# Antibody mutations against a YpoC-like protein

The target is a YpoC-like domain-containing protein from Bacillaceae, and the binder is an antibody Fv. Every structure and outcome here is predicted, and none rests on a binding measurement.

Target sequence: MSKPNSVEYQRYFAEWIQLKGHLVLSFKVKNDARNELMEQGINLLTVIIDNATGITPINFSDRITFIKQNKNNYTAFRQLDELFKEMKKKIAVMLILKK

Starting design: VH: EVKLEESGGGLVQPGGSMKLSCAASGFPLSLLGIDWVRQSPEKGLEWVAEIKTRVKNFAIHYAESVKGRFTVSRDDSKSSVYLQMNSLRAEDTGIYYCSGLRLVYWGQGTLVTVSA VL: QVVLTQSPGIMSASPGEKVTITCSASSSINTVYWFQQKPGTSPKLWIYSTSNLASGVPARFRGSGSGTSYSLTISRMEAEDAATYYCQQSSPTSITFGGGTKLEIK

Numbering runs sequentially along each chain rather than following an antibody scheme.

The starting design sits across target helices and the loop between them. In CDR-H1, heavy-chain F27, L31 and L32 cover target Q18, L19 and H22. In CDR-H2, heavy-chain T53, V55 and K56 meet target N35, E36, E39 and Q40. In CDR-H3, heavy-chain L101, V104 and Y105 gather around target L25, while R102 pairs with target D32. Light-chain Y33, Y48 and S49 lie along target K28 to K30.

Each design is made from the best so far, the incumbent, and compared with it.

## Heavy-chain P28N/V55K, light-chain S55Q

Q: Is this design predicted to bind better than the incumbent?

A: No, it is a large step backward, with no reliable pose. Heavy-chain V55 packs against target E36, E39 and Q40, where lysine may fit poorly despite its complementary charge. The other original residues make little or no contact, but no mutation is isolated.

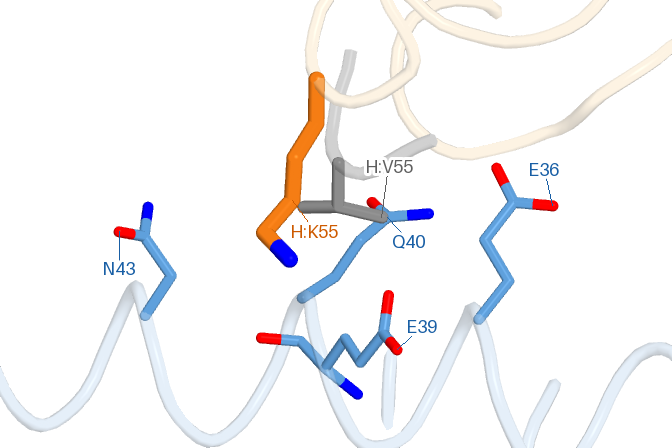
Heavy-chain V55K beside target E36, E39 and Q40, with the old side chain gray, the new one orange and target residues blue. The close-ups each come from a single predicted structure, whose polar contacts are dashed; some don't hold up in repeat predictions, and the text doesn't count them.

## Heavy-chain Y105L

Q: Does Y105L raise, lower or preserve predicted binding?

A: It lowers it sharply. This CDR-H3 tyrosine hydrogen-bonds to target H22 and packs against H22 and L25, whereas leucine keeps no stable contact. Heavy-chain L32 and L101 also lose packing on that patch, and gains elsewhere do not compensate. Tyrosine's reach and hydroxyl probably both matter.

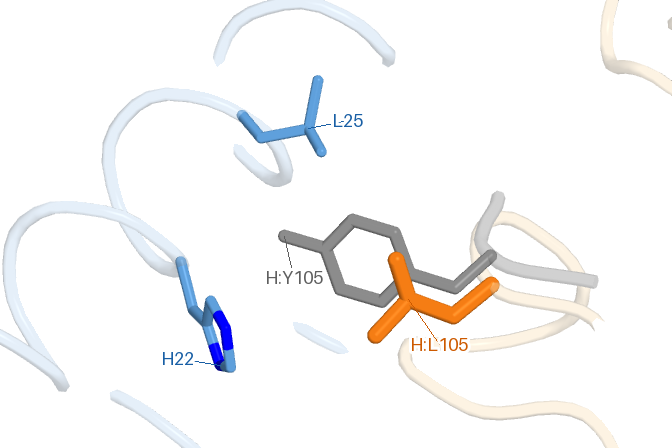
Heavy-chain Y105L with target H22 and L25.

## Heavy-chain S30R/G33S, light-chain Y48A

Q: I need predicted binding at least as good as the incumbent's. Does this design clear that bar?

A: Yes, it surpasses it and becomes the incumbent. In CDR-H1, two marginal positions engage: heavy-chain R30 forms a salt bridge with target E15, and S33 hydrogen-bonds to target E36. In the light-chain framework, A48 keeps tyrosine's contact with target V29 but loses K28. The new bonds to acidic residues plausibly help, though the credit cannot be divided.

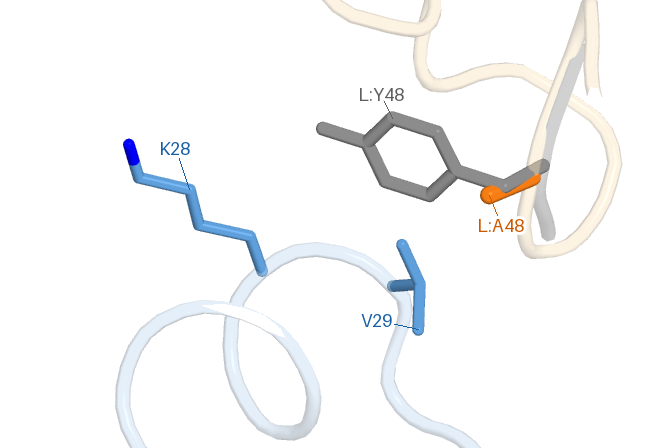
Light-chain Y48A with target K28 and V29.

## Heavy-chain L31M/V55H/Y105S

Q: Is L31M/V55H/Y105S a predicted improvement?

A: No, it is far worse and cannot be placed reliably. Heavy-chain L31 packs against target E15 and L19, V55 against the helix bearing target E36, and Y105 against target H22 and L25. Losing the tyrosine may be enough, given Y105L.

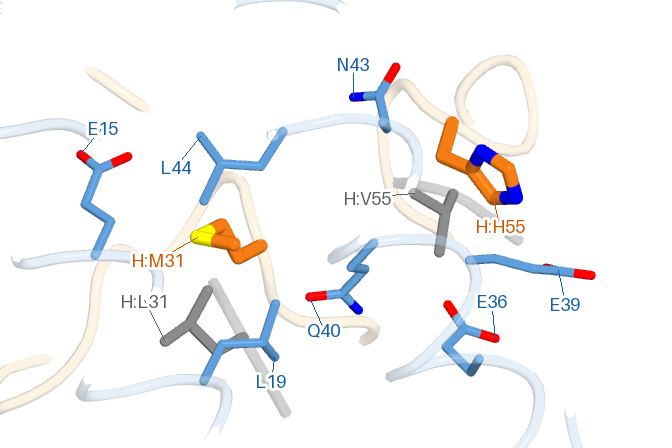
Heavy-chain L31M/V55H near target E15, L19, E36, E39 and Q40.

## Heavy-chain F27L/L31V/K56F

Q: Does F27L/L31V/K56F raise, lower or preserve modelled binding?

A: It lowers it greatly, leaving the pose uncertain. Phenylalanine cannot reproduce heavy-chain K56's salt bridge with target E39 or hydrogen bond to N35, and valine at 31 may fall short of target L19. Heavy-chain F27 only grazes target H22 in the incumbent.

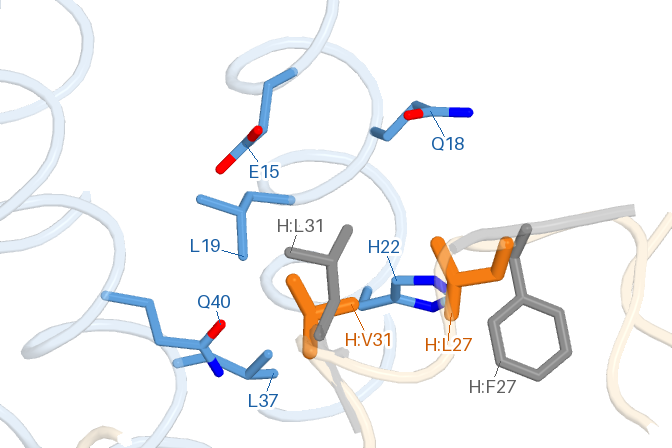
Heavy-chain F27L/L31V, laid onto the incumbent's pose, near target E15, L19 and H22.

## Heavy-chain P28L/R30S, light-chain A48Y

Q: Is this design expected to be at least as good as the incumbent?

A: Yes, it roughly matches it, and the incumbent stays. Heavy-chain S30 gives up the salt bridge with target E15, while light-chain Y48 regains target K28. Heavy-chain L28 keeps proline's packing on target Q18, reaches E15 and adds a backbone hydrogen bond to Q18. Gains and losses may cancel.

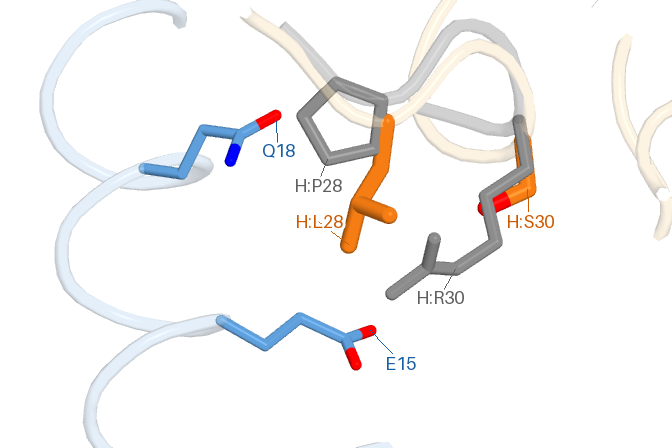
Heavy-chain P28L/R30S with target E15 and Q18.

## Heavy-chain V55E, light-chain A48F/N52W

Q: Does this design improve on the incumbent's predicted binding?

A: No, it falls far behind, without a dependable pose. Heavy-chain V55E puts a negative charge beside target E36 and E39, inviting repulsion. The light-chain mutations add bulky rings near target K28 and V29, so crowding is another possible cause.

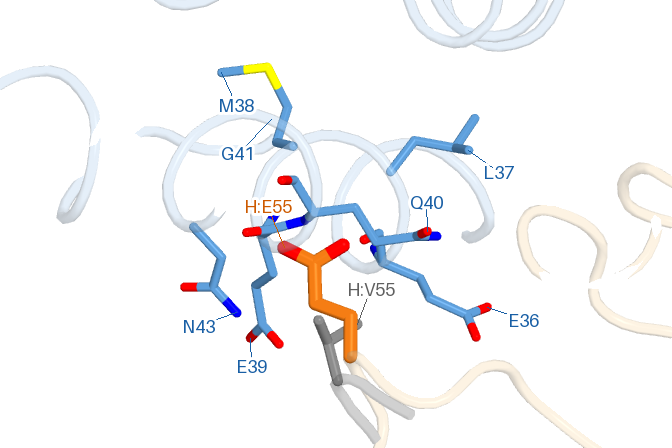
Heavy-chain V55E, laid onto the incumbent's pose, beside target E36, E39 and Q40.

## Heavy-chain R30S, light-chain T31A/A48Y

Q: Does this design raise, lower or preserve computed binding?

A: It lowers it markedly. The salt bridge with target E15 disappears, and light-chain Y48 again packs on target K28 and V29. Light-chain position 31, in CDR-L1, makes no stable contact before or after. The same two reversions break even alongside heavy-chain P28L, so either that leucine compensates or T31A does harm the contacts do not reveal.

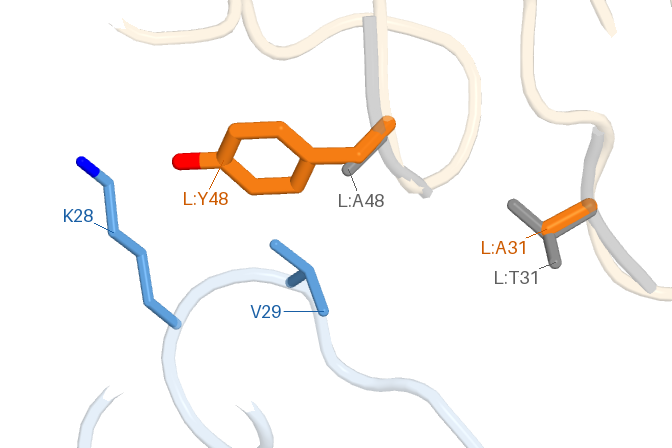
Light-chain T31A/A48Y with target K28 and V29.

## Heavy-chain K52N/T53K/V55L

Q: Does K52N/T53K/V55L at least equal the incumbent in predicted binding?

A: No, it falls far short and has no convincing pose. Heavy-chain T53 hydrogen-bonds to target E36 through both backbone and side chain, a geometry lysine is unlikely to preserve. K52 only brushes that glutamate, while leucine at 55 may crowd the target helix.

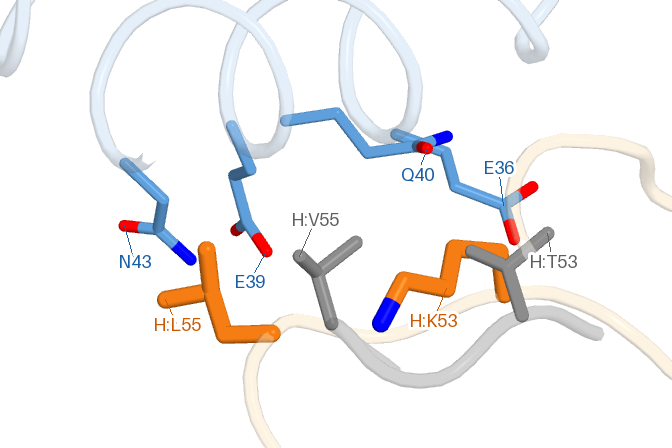
Heavy-chain T53K/V55L, laid onto the incumbent's pose, beside target E36, E39 and Q40.

## Heavy-chain P28K/R30L/Y105M

Q: Is P28K/R30L/Y105M an improvement in modelled binding?

A: No, it is much worse. Heavy-chain K28 only skims target E15 and Q18, L30 cannot form the salt bridge with E15, and M105 loses hold of target H22 and L25. All three positions lose contact, so each may contribute.

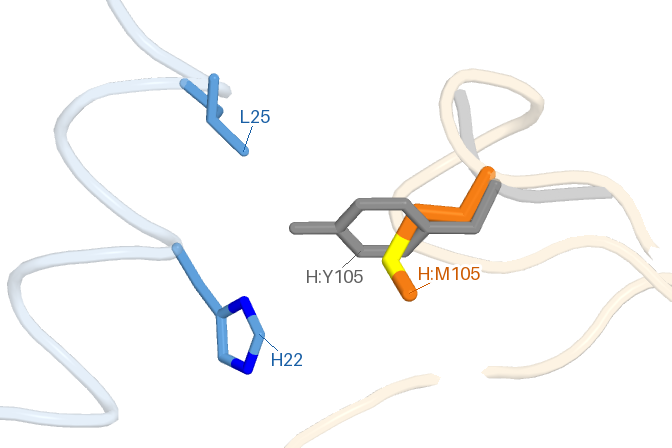
Heavy-chain Y105M with target H22 and L25.

## Heavy-chain R30N/L31Q/Y105M

Q: Does R30N/L31Q/Y105M raise, lower or preserve predicted binding?

A: It lowers it. Heavy-chain N30 drops the salt bridge with target E15, and M105 again disengages. Heavy-chain Q31 keeps contact with target L19 and adds hydrogen bonds to H22 and the E15 backbone, which may explain why this decline is milder than the previous one.

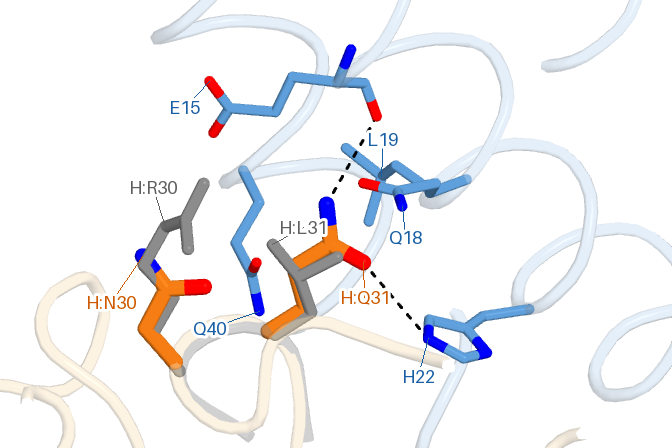
Heavy-chain R30N/L31Q near target E15, L19, H22 and Q40.

## Heavy-chain L31K/L32I/L101V

Q: Is L31K/L32I/L101V predicted to match or beat the incumbent?

A: No, it misses by a wide margin, with no trustworthy pose. The heavy-chain leucines pack against target L19, H22, L25 and A33. Lysine brings charge to this largely nonpolar surface, and the beta-branched isoleucine and valine may fit it less snugly.

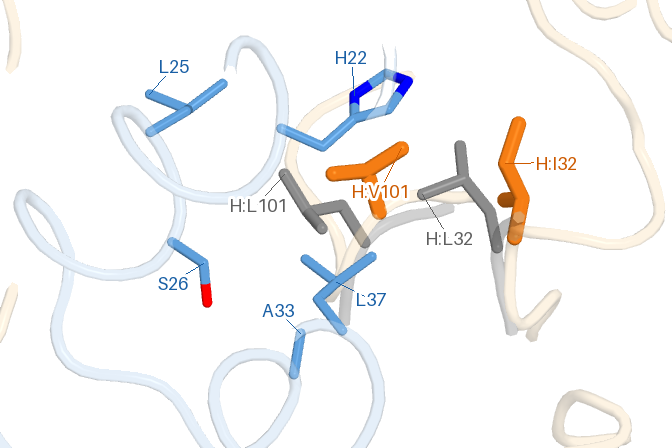
Heavy-chain L32I/L101V, laid onto the incumbent's pose, near target H22, L25 and A33.

## Heavy-chain L32F/S33H/L101F

Q: Is L32F/S33H/L101F expected to improve binding?

A: No, it is a major setback, and its placement is uncertain. Rings replace the heavy-chain leucines against target H22, L25 and A33, and the serine bonded to target E36. Overfilling is plausible, though no single mutation can be blamed.

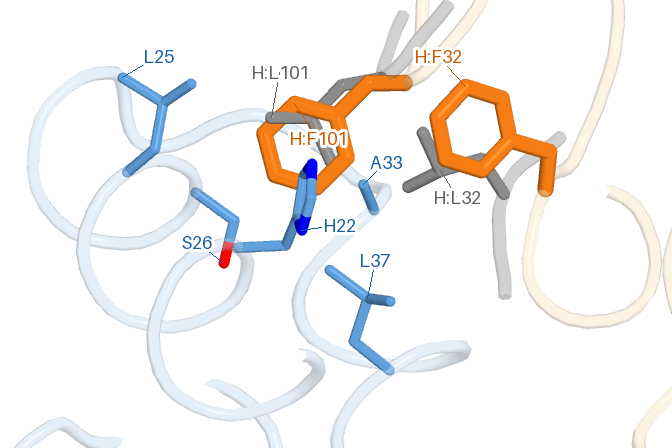
Heavy-chain L32F/L101F near target H22, L25 and A33.

## Heavy-chain P28I

Q: Does P28I raise, lower or preserve computed binding?

A: It raises it, and this design becomes the incumbent. Isoleucine keeps the packing on target Q18 and adds a backbone hydrogen bond to it, while heavy-chain L101 gains contact with target H22. Unlike proline, isoleucine has a backbone NH to donate. Leucine here also bonds to Q18 but lysine does not, suggesting that hydrophobic packing helps position the backbone.

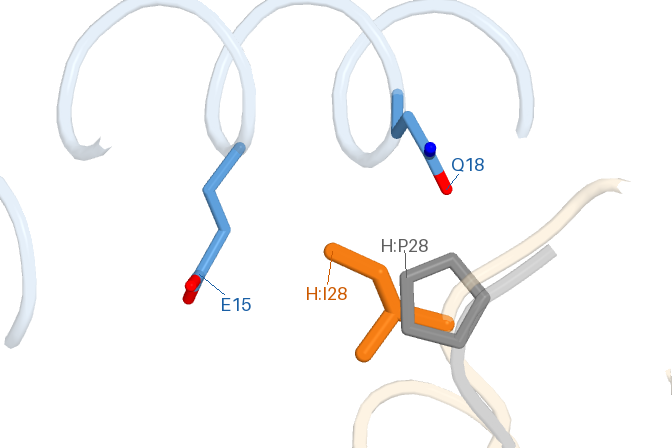
Heavy-chain P28I with target E15 and Q18.

## Heavy-chain L31F/K52R/R54K

Q: Does L31F/K52R/R54K meet the incumbent's standard of predicted binding?

A: Yes, it exceeds it and takes over as incumbent. Heavy-chain R52 forms a salt bridge with target E36, which the shorter lysine only brushes. F31 retains leucine's packing on target E15 and L19 and its backbone bond to Q40, while position 54 stays disengaged. The salt bridge is a likely contributor, but it is not tested alone.

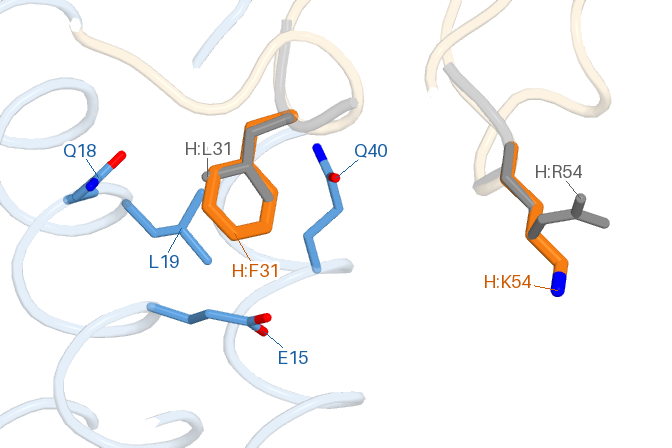
Heavy-chain L31F/R54K with target E15, L19 and Q40.

## Light-chain S55E

Q: Is S55E a predicted improvement over the incumbent?

A: No, it is on par and is not carried forward. In CDR-L2, glutamate turns a glancing contact with target K28 into a salt bridge. The cost of shedding water and fixing two flexible side chains may offset the attraction.

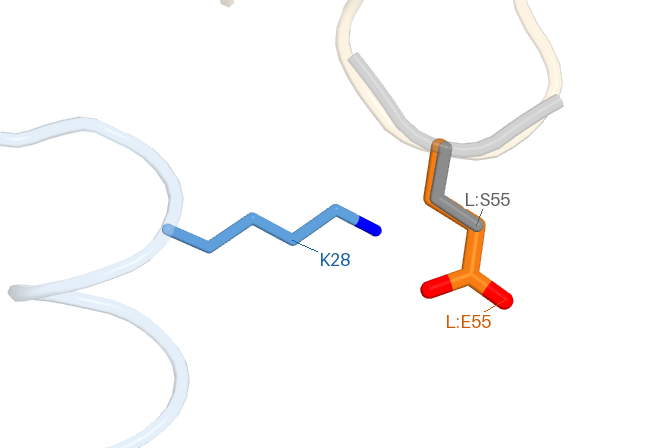
Light-chain S55E with target K28.

## Heavy-chain F31L/V55S/Y105P

Q: Does F31L/V55S/Y105P raise, lower or preserve modelled binding?

A: It lowers it steeply, and no reliable pose emerges. Leucine at heavy-chain 31 serves in earlier incumbents, so suspicion falls on the other mutations. Serine offers less packing against target E36, E39 and Q40, while proline removes the ring against target H22 and may distort CDR-H3.

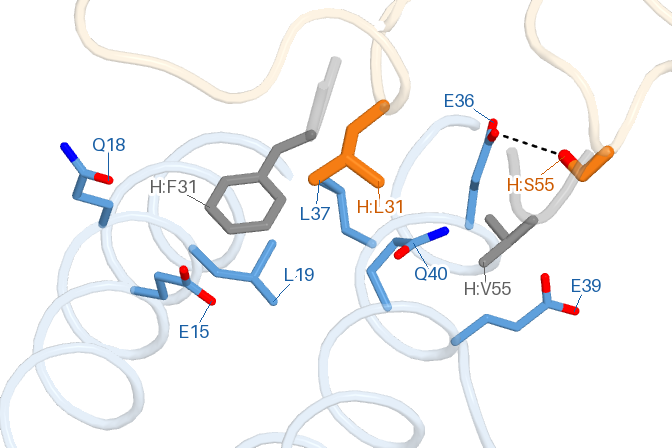
Heavy-chain F31L/V55S near target E15, L19, E36, E39 and Q40.

## The final design and what the target favors

The best design carries heavy-chain P28I/S30R/L31F/G33S/K52R/R54K and light-chain Y48A. It is predicted to bind far better than the start, with a confidently modelled interface.

Final design: VH: EVKLEESGGGLVQPGGSMKLSCAASGFILRFLSIDWVRQSPEKGLEWVAEIRTKVKNFAIHYAESVKGRFTVSRDDSKSSVYLQMNSLRAEDTGIYYCSGLRLVYWGQGTLVTVSA VL: QVVLTQSPGIMSASPGEKVTITCSASSSINTVYWFQQKPGTSPKLWIASTSNLASGVPARFRGSGSGTSYSLTISRMEAEDAATYYCQQSSPTSITFGGGTKLEIK

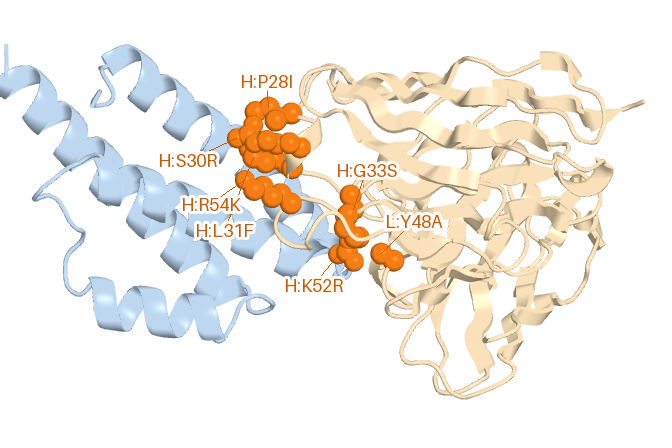
The final complex, with the target pale blue, the binder pale orange and side chains that differ from the start as orange spheres.

The predictions favor positive charges facing the target's acids: heavy-chain R30 to E15, R52 to E36, K56 to E39 and R102 to D32. Small hydroxyl-bearing residues, heavy-chain S33 and T53, add hydrogen bonds to target E36.

Around target Q18, L19, H22 and L25, they favor well-fitted hydrophobic side chains: isoleucine at heavy-chain 28, phenylalanine or leucine at 31, leucines at 32 and 101, and above all tyrosine at 105. The light chain holds target K28 to K30 through packing and hydrogen bonds to the backbone; alanine suffices at its position 48, and an extra salt bridge to K28 brings no clear gain.

The predictions argue against replacing heavy-chain Y105. They also discourage changing heavy-chain V55 or resizing L32 and L101, since every such design loses its reliable pose, although always with other mutations present.